Mutations at the interface of a nanobody with an archaeal PC4 domain protein

The target is an archaeal transcriptional coactivator p15 (PC4) C-terminal domain-containing protein.

Target sequence: MANRPIKKFKSGSLEAAIWFNERENNGEIVGFKTVSLKKSWKDKEKDVWRNETLNIRKQDIAKLLVILNKVQEELLLNKEDNENE

Starting nanobody, numbered sequentially along the chain: QVQLQESGGGLVQAGGSLRLSCAASGRTYSIEFMGWFRQAPGKEREFVATIIWSEGDTYYTDSVKGRFTISRDNAKNTVYLQMNSLKPDDTAVYYCAAIVEDEDNEDEWIYKYYWGQGTQVTVSS

Structure prediction before any mutation:
Amino acid sequence: MANRPIKKFKSGSLEAAIWFNERENNGEIVGFKTVSLKKSWKDKEKDVWRNETLNIRKQDIAKLLVILNKVQEELLLNKEDNENE
Amino acid sequence: QVQLQESGGGLVQAGGSLRLSCAASGRTYSIEFMGWFRQAPGKEREFVATIIWSEGDTYYTDSVKGRFTISRDNAKNTVYLQMNSLKPDDTAVYYCAAIVEDEDNEDEWIYKYYWGQGTQVTVSS
């Protein structure tokens, strides 16, 4: 088996999964991990579940943490502005 | 930098059982997974079972689920494959594998496989 989930992390409608995969390089088998981030929601009109998935590279993990943290800080500042009005 | 030694293969009648062992030596602290693959004559090597070394989680190919059990003894750096209800289709050379991360790649999570010499399992009808 080349593709299999090896660990999943879920928070509400968000799920991150780590997958183990195999590929051949010059007759040698090489393993590699990939990461997916899935967001799910229910389509109320059709009563079905839908999702979107982002594939995340090794170098992108730290970048995502930084930019999402910055988004959260910005939204906090906007909340303070609204309270003052 | 990991060496693997399989044992426990042999000839058995259909419905019988065998237990394979694989002892790892060398840089065993770096092993993330150990597992078993098999290769029948004229066929490609196929995945059979793996175990995550630190957590003990196991994965099996569909054709062996319920019949084969992989287990580990971390103190001995040894993985086992208990094979029950053997069928002639299980006849193959069984290879132990140790799977180790190549930590130097910044772009991808890459893993190198170390292989044992293989042990023959023959299931007669």
């Amino acid at each position: 088996m080349a593709n299999r989930p090896i660990k999943k992390f879920k928070s509400g409608s968000l799920e991150a999964a780590i997958w183990f995969n195999e590929r051949e390089n010059n007759g040698e088998i090489v393993g590699f991990k990939t990461v997916s981030l899935k967001k799910s929601w229910k389509d109320k009109e059709k009563d079905v579940w839908r999702n979107e998935t982002l594939n995340i590279r090794k170098q992108d993990i730290a970048k995502l943490l930084v930019i999402l943290n910055k988004v959260q800080e910005e939204l906090l500042l906007n909340k303070e502005d609204n309270e003052n009005e | 930098q990991v060496q693997l030694q399989e044992s426990g293969g042999g000839l058995v009648q259909a419905g019988g059982s065998l237990r394979l062992s694989c002892a790892a030596s060398g840089r065993t602290y770096s092993i993330e997974f150990m597992g078993w693959f098999r290769q029948a004559p004229g066929k490609e090597r196929e995945f059979v079972a793996t175990i995550i070394w630190s957590e003990g989680d196991t994965y099996y190919t569909d054709s062996v689920k319920g019949r084969f059990t992989i287990s580990r003894d971390n103190a001995k750096n040894t993985v086992y494959l208990q094979m029950n209800s053997l069928k002639p289709d299980d006849t193959a050379v069984y290879y132990c594998a140790a799977i180790v991360e190549d930590e130097d790649n910044e772009d991808e999570w890459i893993y190198k496989y170390y292989w044992g010499q293989g042990t023959q399992v023959t299931v007669s009808s």

All complexes described here are computed models, and the binding outcomes drawn from them are predictions, not measurements.

1. The first mutant is F33M+E106D. In the starting binder, the initial incumbent, Phe33 of CDR1 rests against target Phe20, and Glu106 of CDR3 grazes target Lys58 and Gln59. After these mutations, the binder is predicted to hold the target about as tightly as the incumbent does, so neither is kept. Met33 and Asp106 make the same contacts, and binder Asp107 gains a main-chain hydrogen bond with target Lys58. Both replacements probably preserve enough of the original chemistry to be tolerated.

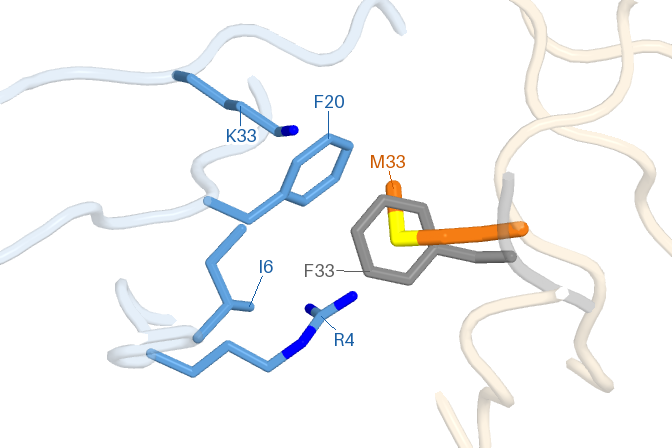
The F33M site, with the old side chain in gray, the new one in orange and target Arg4, Ile6, Phe20 and Lys33 in blue. These views use one predicted model apiece and draw its polar contacts as dashes; the text counts only contacts that most of the models share.

2. E55D+I99A shortens CDR2 Glu55, which forms a salt bridge with target Lys7, and CDR3 Ile99, which lies against target Phe20. Following these mutations, the target is expected to be bound about as well as by the incumbent, which stays. Asp55 keeps the bridge, Ala99 loses its contact, and binder Phe37 now meets target Met1. The Ile99 contact appears dispensable, perhaps because several binder aromatics also cover target Phe20.

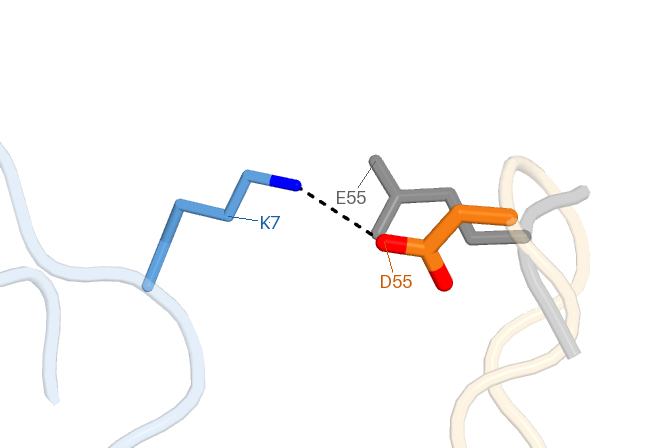
The E55D mutation beside target Lys7.

3. T50E+Y113K places charges at CDR2 Thr50, which has no stable target contact, and CDR3 Tyr113, which sits against target Phe20, Glu22 and Ile29 and hydrogen-bonds to that glutamate. Assessed against the target, this mutant shows a large loss in predicted affinity. It cannot be placed reliably, so its contacts are unknown. Lysine may replace the ring's packing poorly despite the nearby acid, although Glu50 could also be responsible.

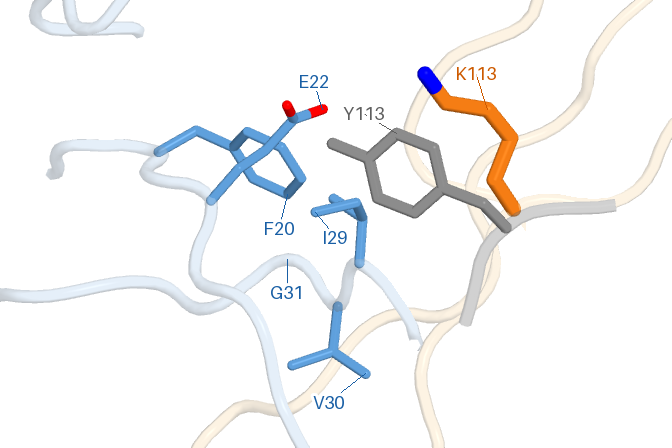
Y113K among target Phe20, Glu22 and Ile29.

4. E32D+Y59S+Y111R alters every CDR. Binder Glu32 pairs with target Lys33, while binder Tyr59 contacts target Arg4 and Ile6 and hydrogen-bonds to the latter's backbone. Binder Tyr111 lies against target Phe20, Gly31 and Lys33, with a main-chain hydrogen bond to the glycine and a further hydrogen bond to the lysine. It seems from the prediction that this mutant binds less strongly than the incumbent. No dependable arrangement emerges. Losing both rings probably costs packing, and Arg111 may be repelled by target Lys33.

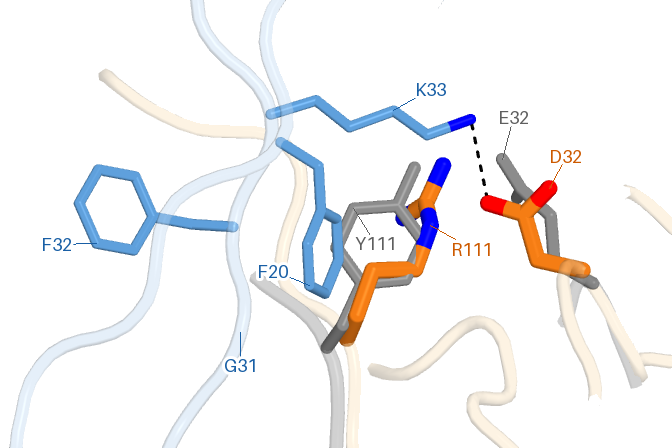
Y111R and E32D with target Phe20, Gly31, Phe32 and Lys33.

5. T50W+E106Q+Y111V enlarges the binder's non-contacting Thr50, neutralizes its peripheral Glu106 and replaces the ring lying on target Phe20, Gly31 and Lys33. The mutant's predicted affinity decreases sharply. Its position on the target is uncertain. Valine is hydrophobic but lacks tyrosine's reach and hydroxyl, a plausible cost, and the bulky Trp50 may cause crowding of its own.

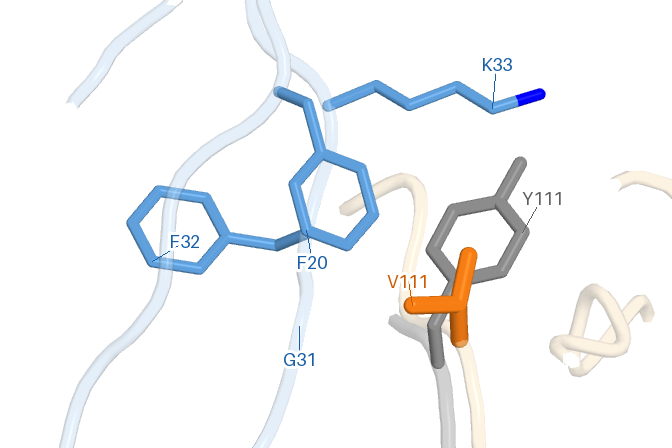
Y111V facing target Phe20, Gly31 and Lys33.

6. Y59W+N105L+Y113W enlarges the binder tyrosines that contact target Arg4 and Ile6 and target Phe20, Glu22 and Ile29, respectively. It also replaces CDR3 Asn105, which makes a backbone hydrogen bond to target Lys58. After these mutations, the modeled binder holds the target far more loosely than the incumbent does. No credible complex results. Aromatic character alone may not suffice where a ring must fit closely, though Leu105 could equally disturb the loop.

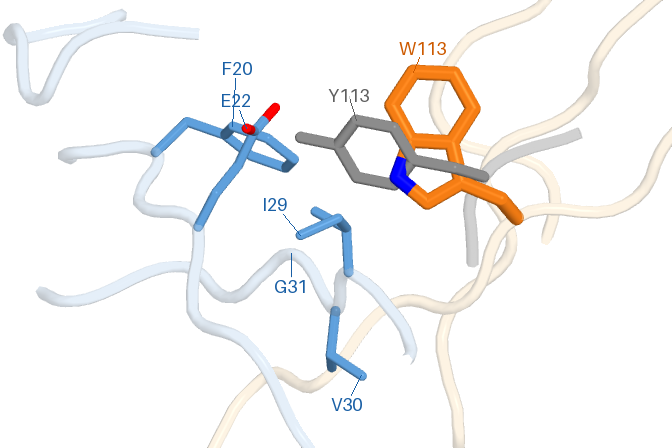
Y113W next to target Phe20, Glu22 and Ile29.

7. I52V+E108Q+W109E trims CDR2 Ile52, which brushes target Ile6, and neutralizes CDR3 Glu108, the partner of target Arg23. It also replaces binder Trp109, which nestles among target Lys33, Val35, Arg57, Lys58 and Ile61 and pairs with the Lys33 main chain. Following these mutations, the target is expected to be bound much worse than by the incumbent. The binding geometry is unresolved. Glutamate presumably cannot cover the nonpolar surface under the indole, and Gln108 cannot form a salt bridge.

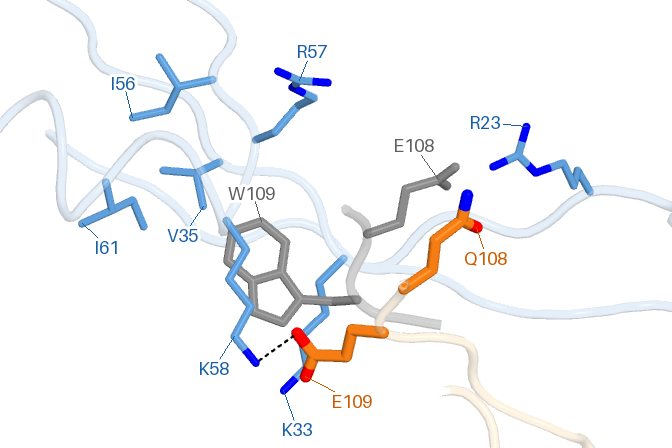
W109E and E108Q with target Arg23, Lys33, Val35, Arg57, Lys58 and Ile61.

8. Y59R+E103Q+Y113N removes the binder rings that face target Arg4 and Ile6 and target Phe20, Glu22 and Ile29, and neutralizes CDR3 Glu103, which only skims target Lys58. Evaluated against the target, the mutant shows a steep loss in computed affinity. No contacts can be assigned with confidence. Asn113 is probably too small and polar for its site, while Arg59 would bring a like charge toward target Arg4.

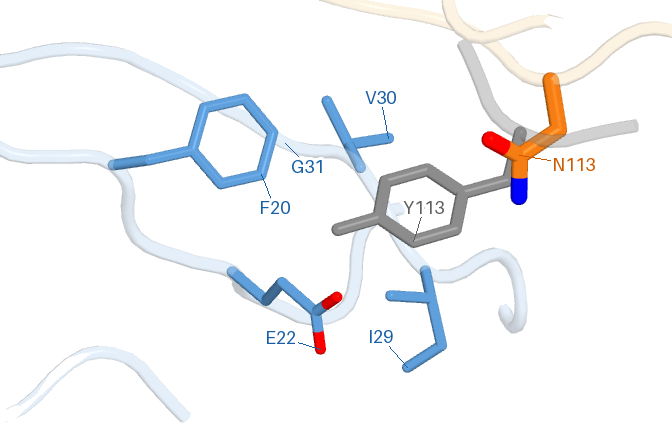
Y113N alongside target Phe20, Glu22 and Ile29.

9. I52D+E55D+E101Y changes binder Ile52, marginally in contact with target Ile6, binder Glu55, paired with target Lys7, and CDR3 Glu101, which just reaches target Lys58. It seems from the modeling that this mutant binds more strongly than the incumbent, and all three mutations are carried forward. Binder Asp52, Asp55 and Asp57 now form salt bridges with target Lys7. Tyr101 hydrogen-bonds to target Lys58, as does binder Glu108 through a backbone contact. These gains apparently outweigh the new proximity of binder Lys65 to target Arg4, but no single mutation can be credited.

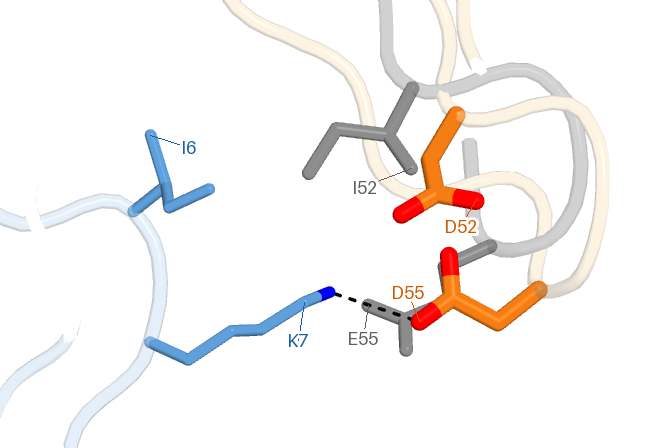
E55D and I52D near target Ile6 and Lys7.

10. E108W+Y111I replaces binder Glu108, now linked to target Arg23 and Lys58, and binder Tyr111, which covers target Phe20, Gly31 and Lys33. The mutant's predicted affinity falls far below that of the new incumbent. The model offers no trustworthy placement. Tryptophan forfeits the charge pairing, and branched isoleucine is probably a poor substitute for a flat, hydrogen-bonding ring.

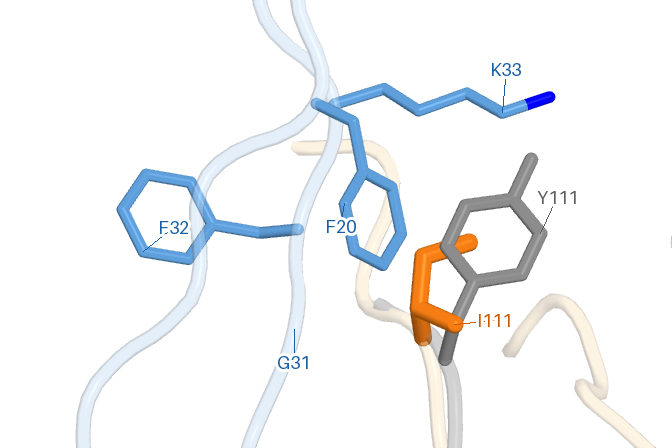
Y111I with target Phe20, Gly31, Phe32 and Lys33.

11. D52L+D55L+Y111R exchanges two acidic partners of target Lys7 for leucines and puts arginine in place of the ring beside target Phe20 and Lys33. After these mutations, the binder is predicted to hold the target much more loosely than the incumbent does. Its orientation is undetermined. The result resembles the earlier losses of Tyr111, although removing the CDR2 charges may contribute.

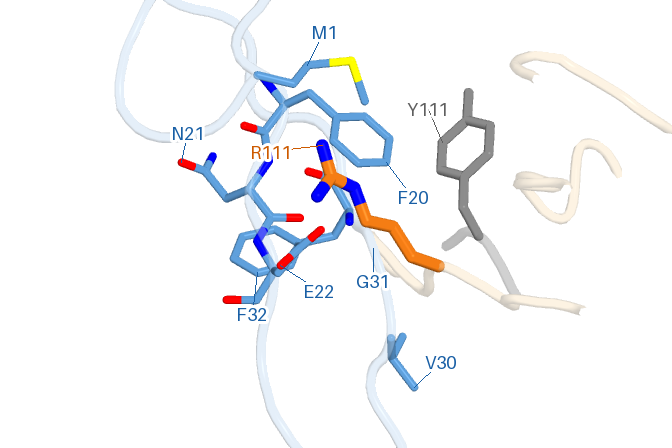
Y111R, with the mutant superimposed on the incumbent's pose, near target Phe20, Glu22 and Gly31.

12. D57E+Y101F+W109E lengthens binder Asp57, a partner of target Lys7, deletes the hydroxyl of binder Tyr101, which bonds to target Lys58, and removes the indole from target Val35, Ile61 and their basic neighbors. Following these mutations, the target is expected to be bound worse than by the incumbent. The binder shifts, with Glu57 keeping its bridge, Phe101 disengaging and Glu109 pairing with target Lys58. Binder Asn105 and Glu108 lose their backbone bonds to that lysine. Neither the added salt bridge nor fresh contacts with target Arg4, Pro5 and Ile6 appear to repay the lost packing and hydrogen bonds.

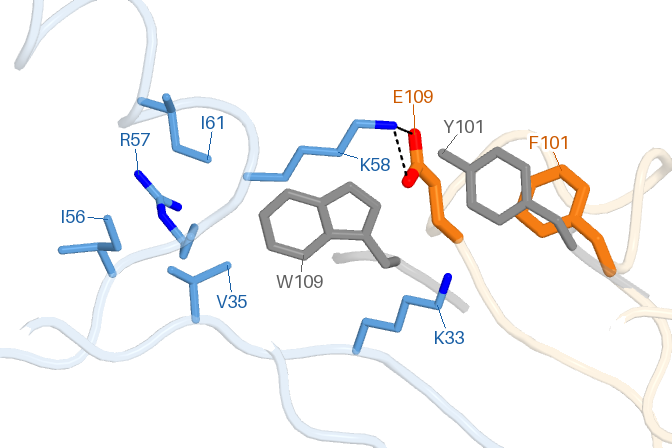
W109E and Y101F amid target Lys33, Val35, Arg57, Lys58 and Ile61.

13. D57E+E108Y+Y113R again lengthens the acid facing target Lys7. It also replaces binder Glu108, bonded to target Arg23 and Lys58, and binder Tyr113, seated on target Phe20, Glu22 and Ile29. Set against the target, this mutant shows a large loss in predicted affinity. No reliable structure is available to explain it. As with lysine, a positive charge at binder position 113 seems not to compensate for the ring, and losing the acid at 108 may add to the cost.

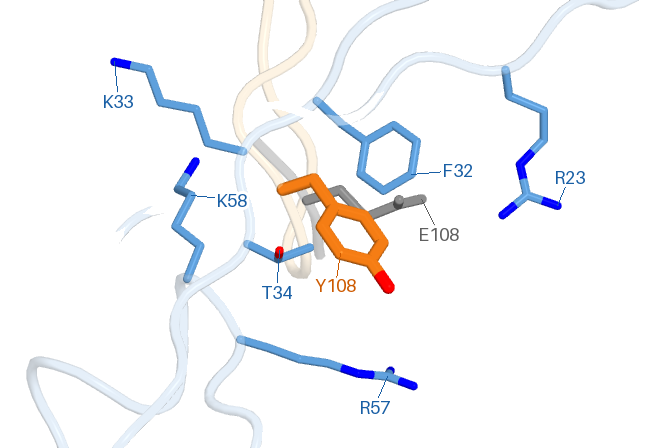
E108Y beside target Arg23, Lys33 and Lys58.

14. N105S+E108T+Y111R alters CDR3 at Asn105 and Glu108, which both bond to target Lys58, the latter also to target Arg23, and at Tyr111, which lies along target Gly31 and Lys33. It seems that this mutant, as modeled, binds far less strongly than the incumbent. It adopts no well-defined position. Arginine again appears ill suited to a site bordered by a target lysine, though the other mutations may also loosen the loop.

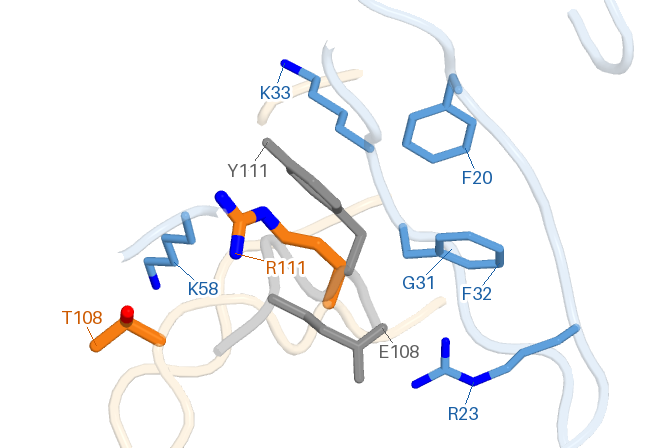
Y111R and E108T, overlaid on the incumbent's pose, with target Phe20, Arg23, Lys33 and Lys58.

15. D52V+Y101D changes binder Asp52, which pairs with target Lys7, and binder Tyr101, which hydrogen-bonds to target Lys58. The mutant's computed affinity decreases greatly. Neither new residue keeps a stable contact, and binder Glu108 loses its backbone bond to target Lys58, although framework Phe47 gains a contact with target Arg4. Another carboxylate in an already acidic CDR3 may unsettle the loop, but the contacts do not fully explain so large a loss.

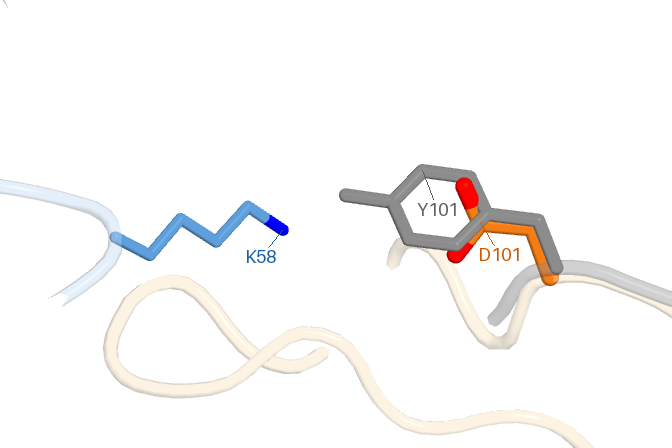
The Y101D mutation and target Lys58.

16. E32D+D57T+I99A changes the binder's salt-bridge partners for target Lys33 and Lys7 and its isoleucine on target Phe20. After these mutations, the binder is predicted to hold the target about as tightly as the incumbent does, and the incumbent is retained. All three positions lose steady contact, and binder Asp52 and Asp55 also release target Lys7. Elsewhere, binder Phe47 moves from target Met1 to Arg4, binder Phe37 meets target Glu22, and binder Lys112 pairs with target Glu28. The bridges to target Lys7 therefore seem either minor or readily compensated.

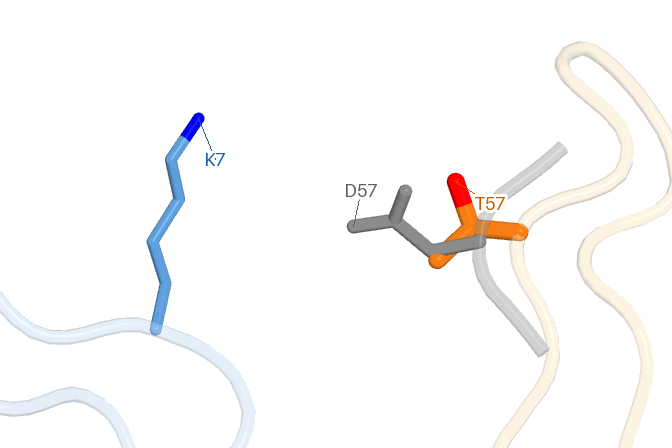
D57T next to target Lys7.

17. D52L+Y59L introduces two leucines into CDR2. Binder Asp52 pairs with target Lys7, while binder Tyr59 at this stage contacts target Met1 and Ile6 and bonds to the latter's backbone. Following these mutations, the target is expected to be bound better than by the incumbent, and the mutant takes its place. Leu52 lightly touches target Arg4 and Ile6, and Leu59 rests on target Met1 and Arg4. Binder Phe33 gains packing against target Arg4 and Ile6, as does binder Glu32 against target Lys33. The bridges to target Lys7 disappear, along with the close approach of binder Lys65 to target Arg4. Better nonpolar packing and less repulsion plausibly explain the gain, which belongs to the pair.

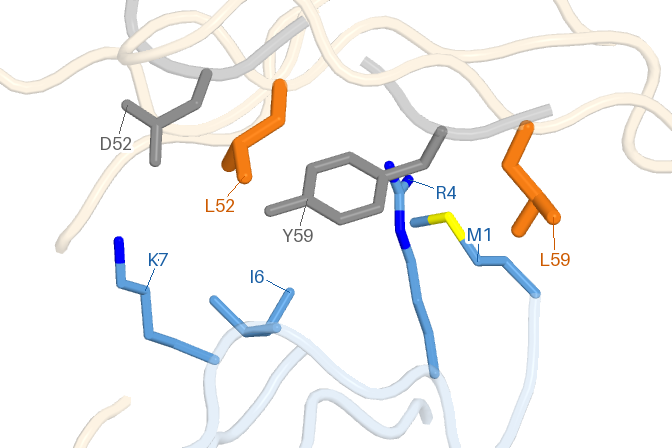
Y59L and D52L with target Met1, Arg4, Ile6 and Lys7.

18. F33W+D107Q+W109D enlarges binder Phe33, now spanning target Arg4, Ile6 and Phe20, and neutralizes binder Asp107, at the fringe of target Lys58 and Gln59. It also replaces the indole lodged against target Val35, Ile61 and the adjacent basic residues. Judged against the target, this mutant shows a severe loss in predicted affinity. Trp33 retains only target Phe20, Gln107 makes no lasting contact, and Asp109 trades extensive packing and a main-chain bond for a salt bridge to target Lys58. Binder Asp55 regains target Lys7. Charge pairing again seems a poor replacement for Trp109, though Trp33 may share the blame.

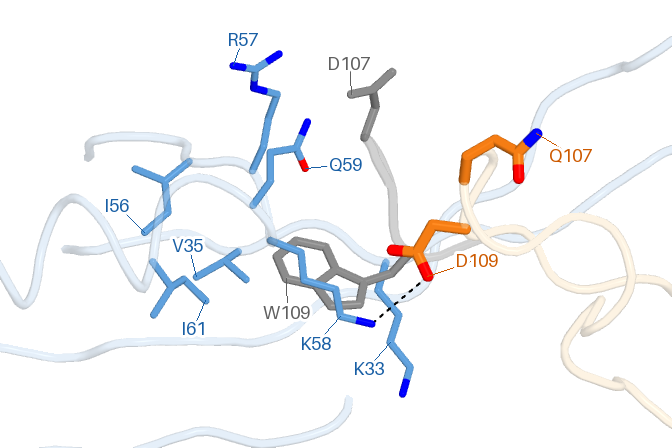
W109D and D107Q among target Lys33, Val35, Lys58, Gln59 and Ile61.

19. L52I+I99P+I110P alters binder Leu52, in glancing contact with target Arg4 and Ile6, and the CDR3 isoleucines that lean on target Phe20 and Val30, respectively. It seems from the prediction that this mutant binds much less strongly than the incumbent. No convincing complex is obtained. Since alanine is tolerated at binder position 99, the likelier cause is backbone distortion by one or both prolines, especially as Pro110 lies between two residues that pair with the target's main chain.

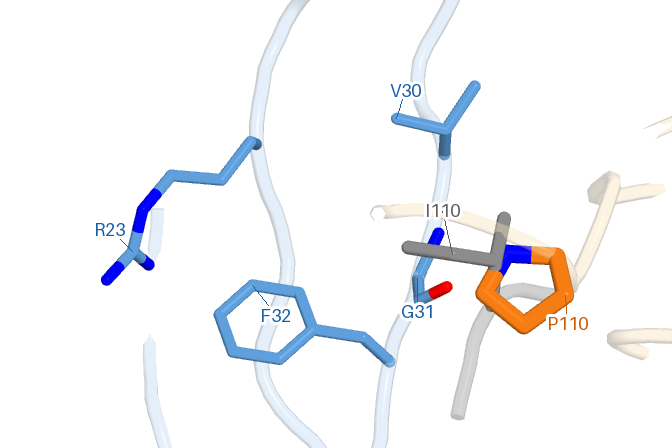
I110P near target Arg23, Val30, Gly31 and Phe32.

The best design overall is mutant 17, which differs from the start by I52L+E55D+Y59L+E101Y. It is predicted to bind far better than the starting nanobody, and its interface is modeled with moderate confidence.

Final sequence: QVQLQESGGGLVQAGGSLRLSCAASGRTYSIEFMGWFRQAPGKEREFVATILWSDGDTLYTDSVKGRFTISRDNAKNTVYLQMNSLKPDDTAVYYCAAIVYDEDNEDEWIYKYYWGQGTQVTVSS

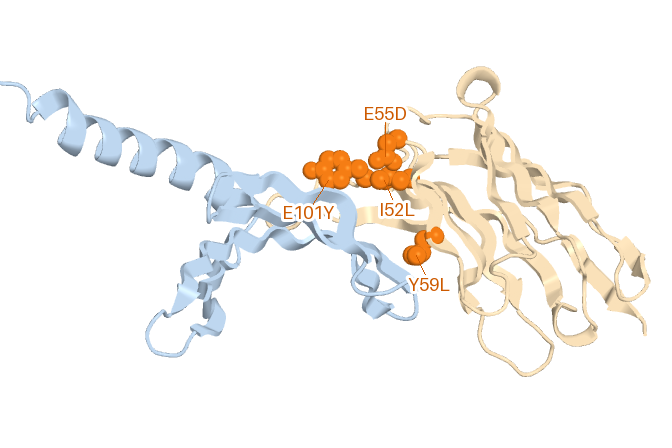
The final complex, with the target in pale blue, the binder in pale orange and the side chains that differ from the start as orange spheres.

The predictions favor a binder built around three CDR3 aromatics. Trp109 covers target Val35, Ile61 and the surrounding basic residues, Tyr111 lies across target Phe20 and the strand from Gly31 to Lys33, and Tyr113 contacts target Phe20, Ile29 and Val30 while hydrogen-bonding to target Glu22. Every mutant that changes one of these has lower predicted affinity, although each carries other mutations too. Around this core, the models favor an acid at binder position 108 for target Arg23 and a tyrosine at 101 to hydrogen-bond with target Lys58.

Toward the target's N terminus, the preferred surface is largely nonpolar, with binder Phe33, Phe47, Leu52 and Leu59 facing target Met1, Arg4 and Ile6. Binder Asp57 and Glu32 supply salt bridges to target Arg4 and Lys33, respectively, whereas bridges to target Lys7 and the bulk of binder Ile99 appear optional. The predictions argue against trading the core aromatics for charged or smaller residues, even beside a complementary target charge. They also suggest avoiding a larger ring at binder position 113, aspartate at 101, and prolines in CDR3, whose backbone pairs with the target's strand.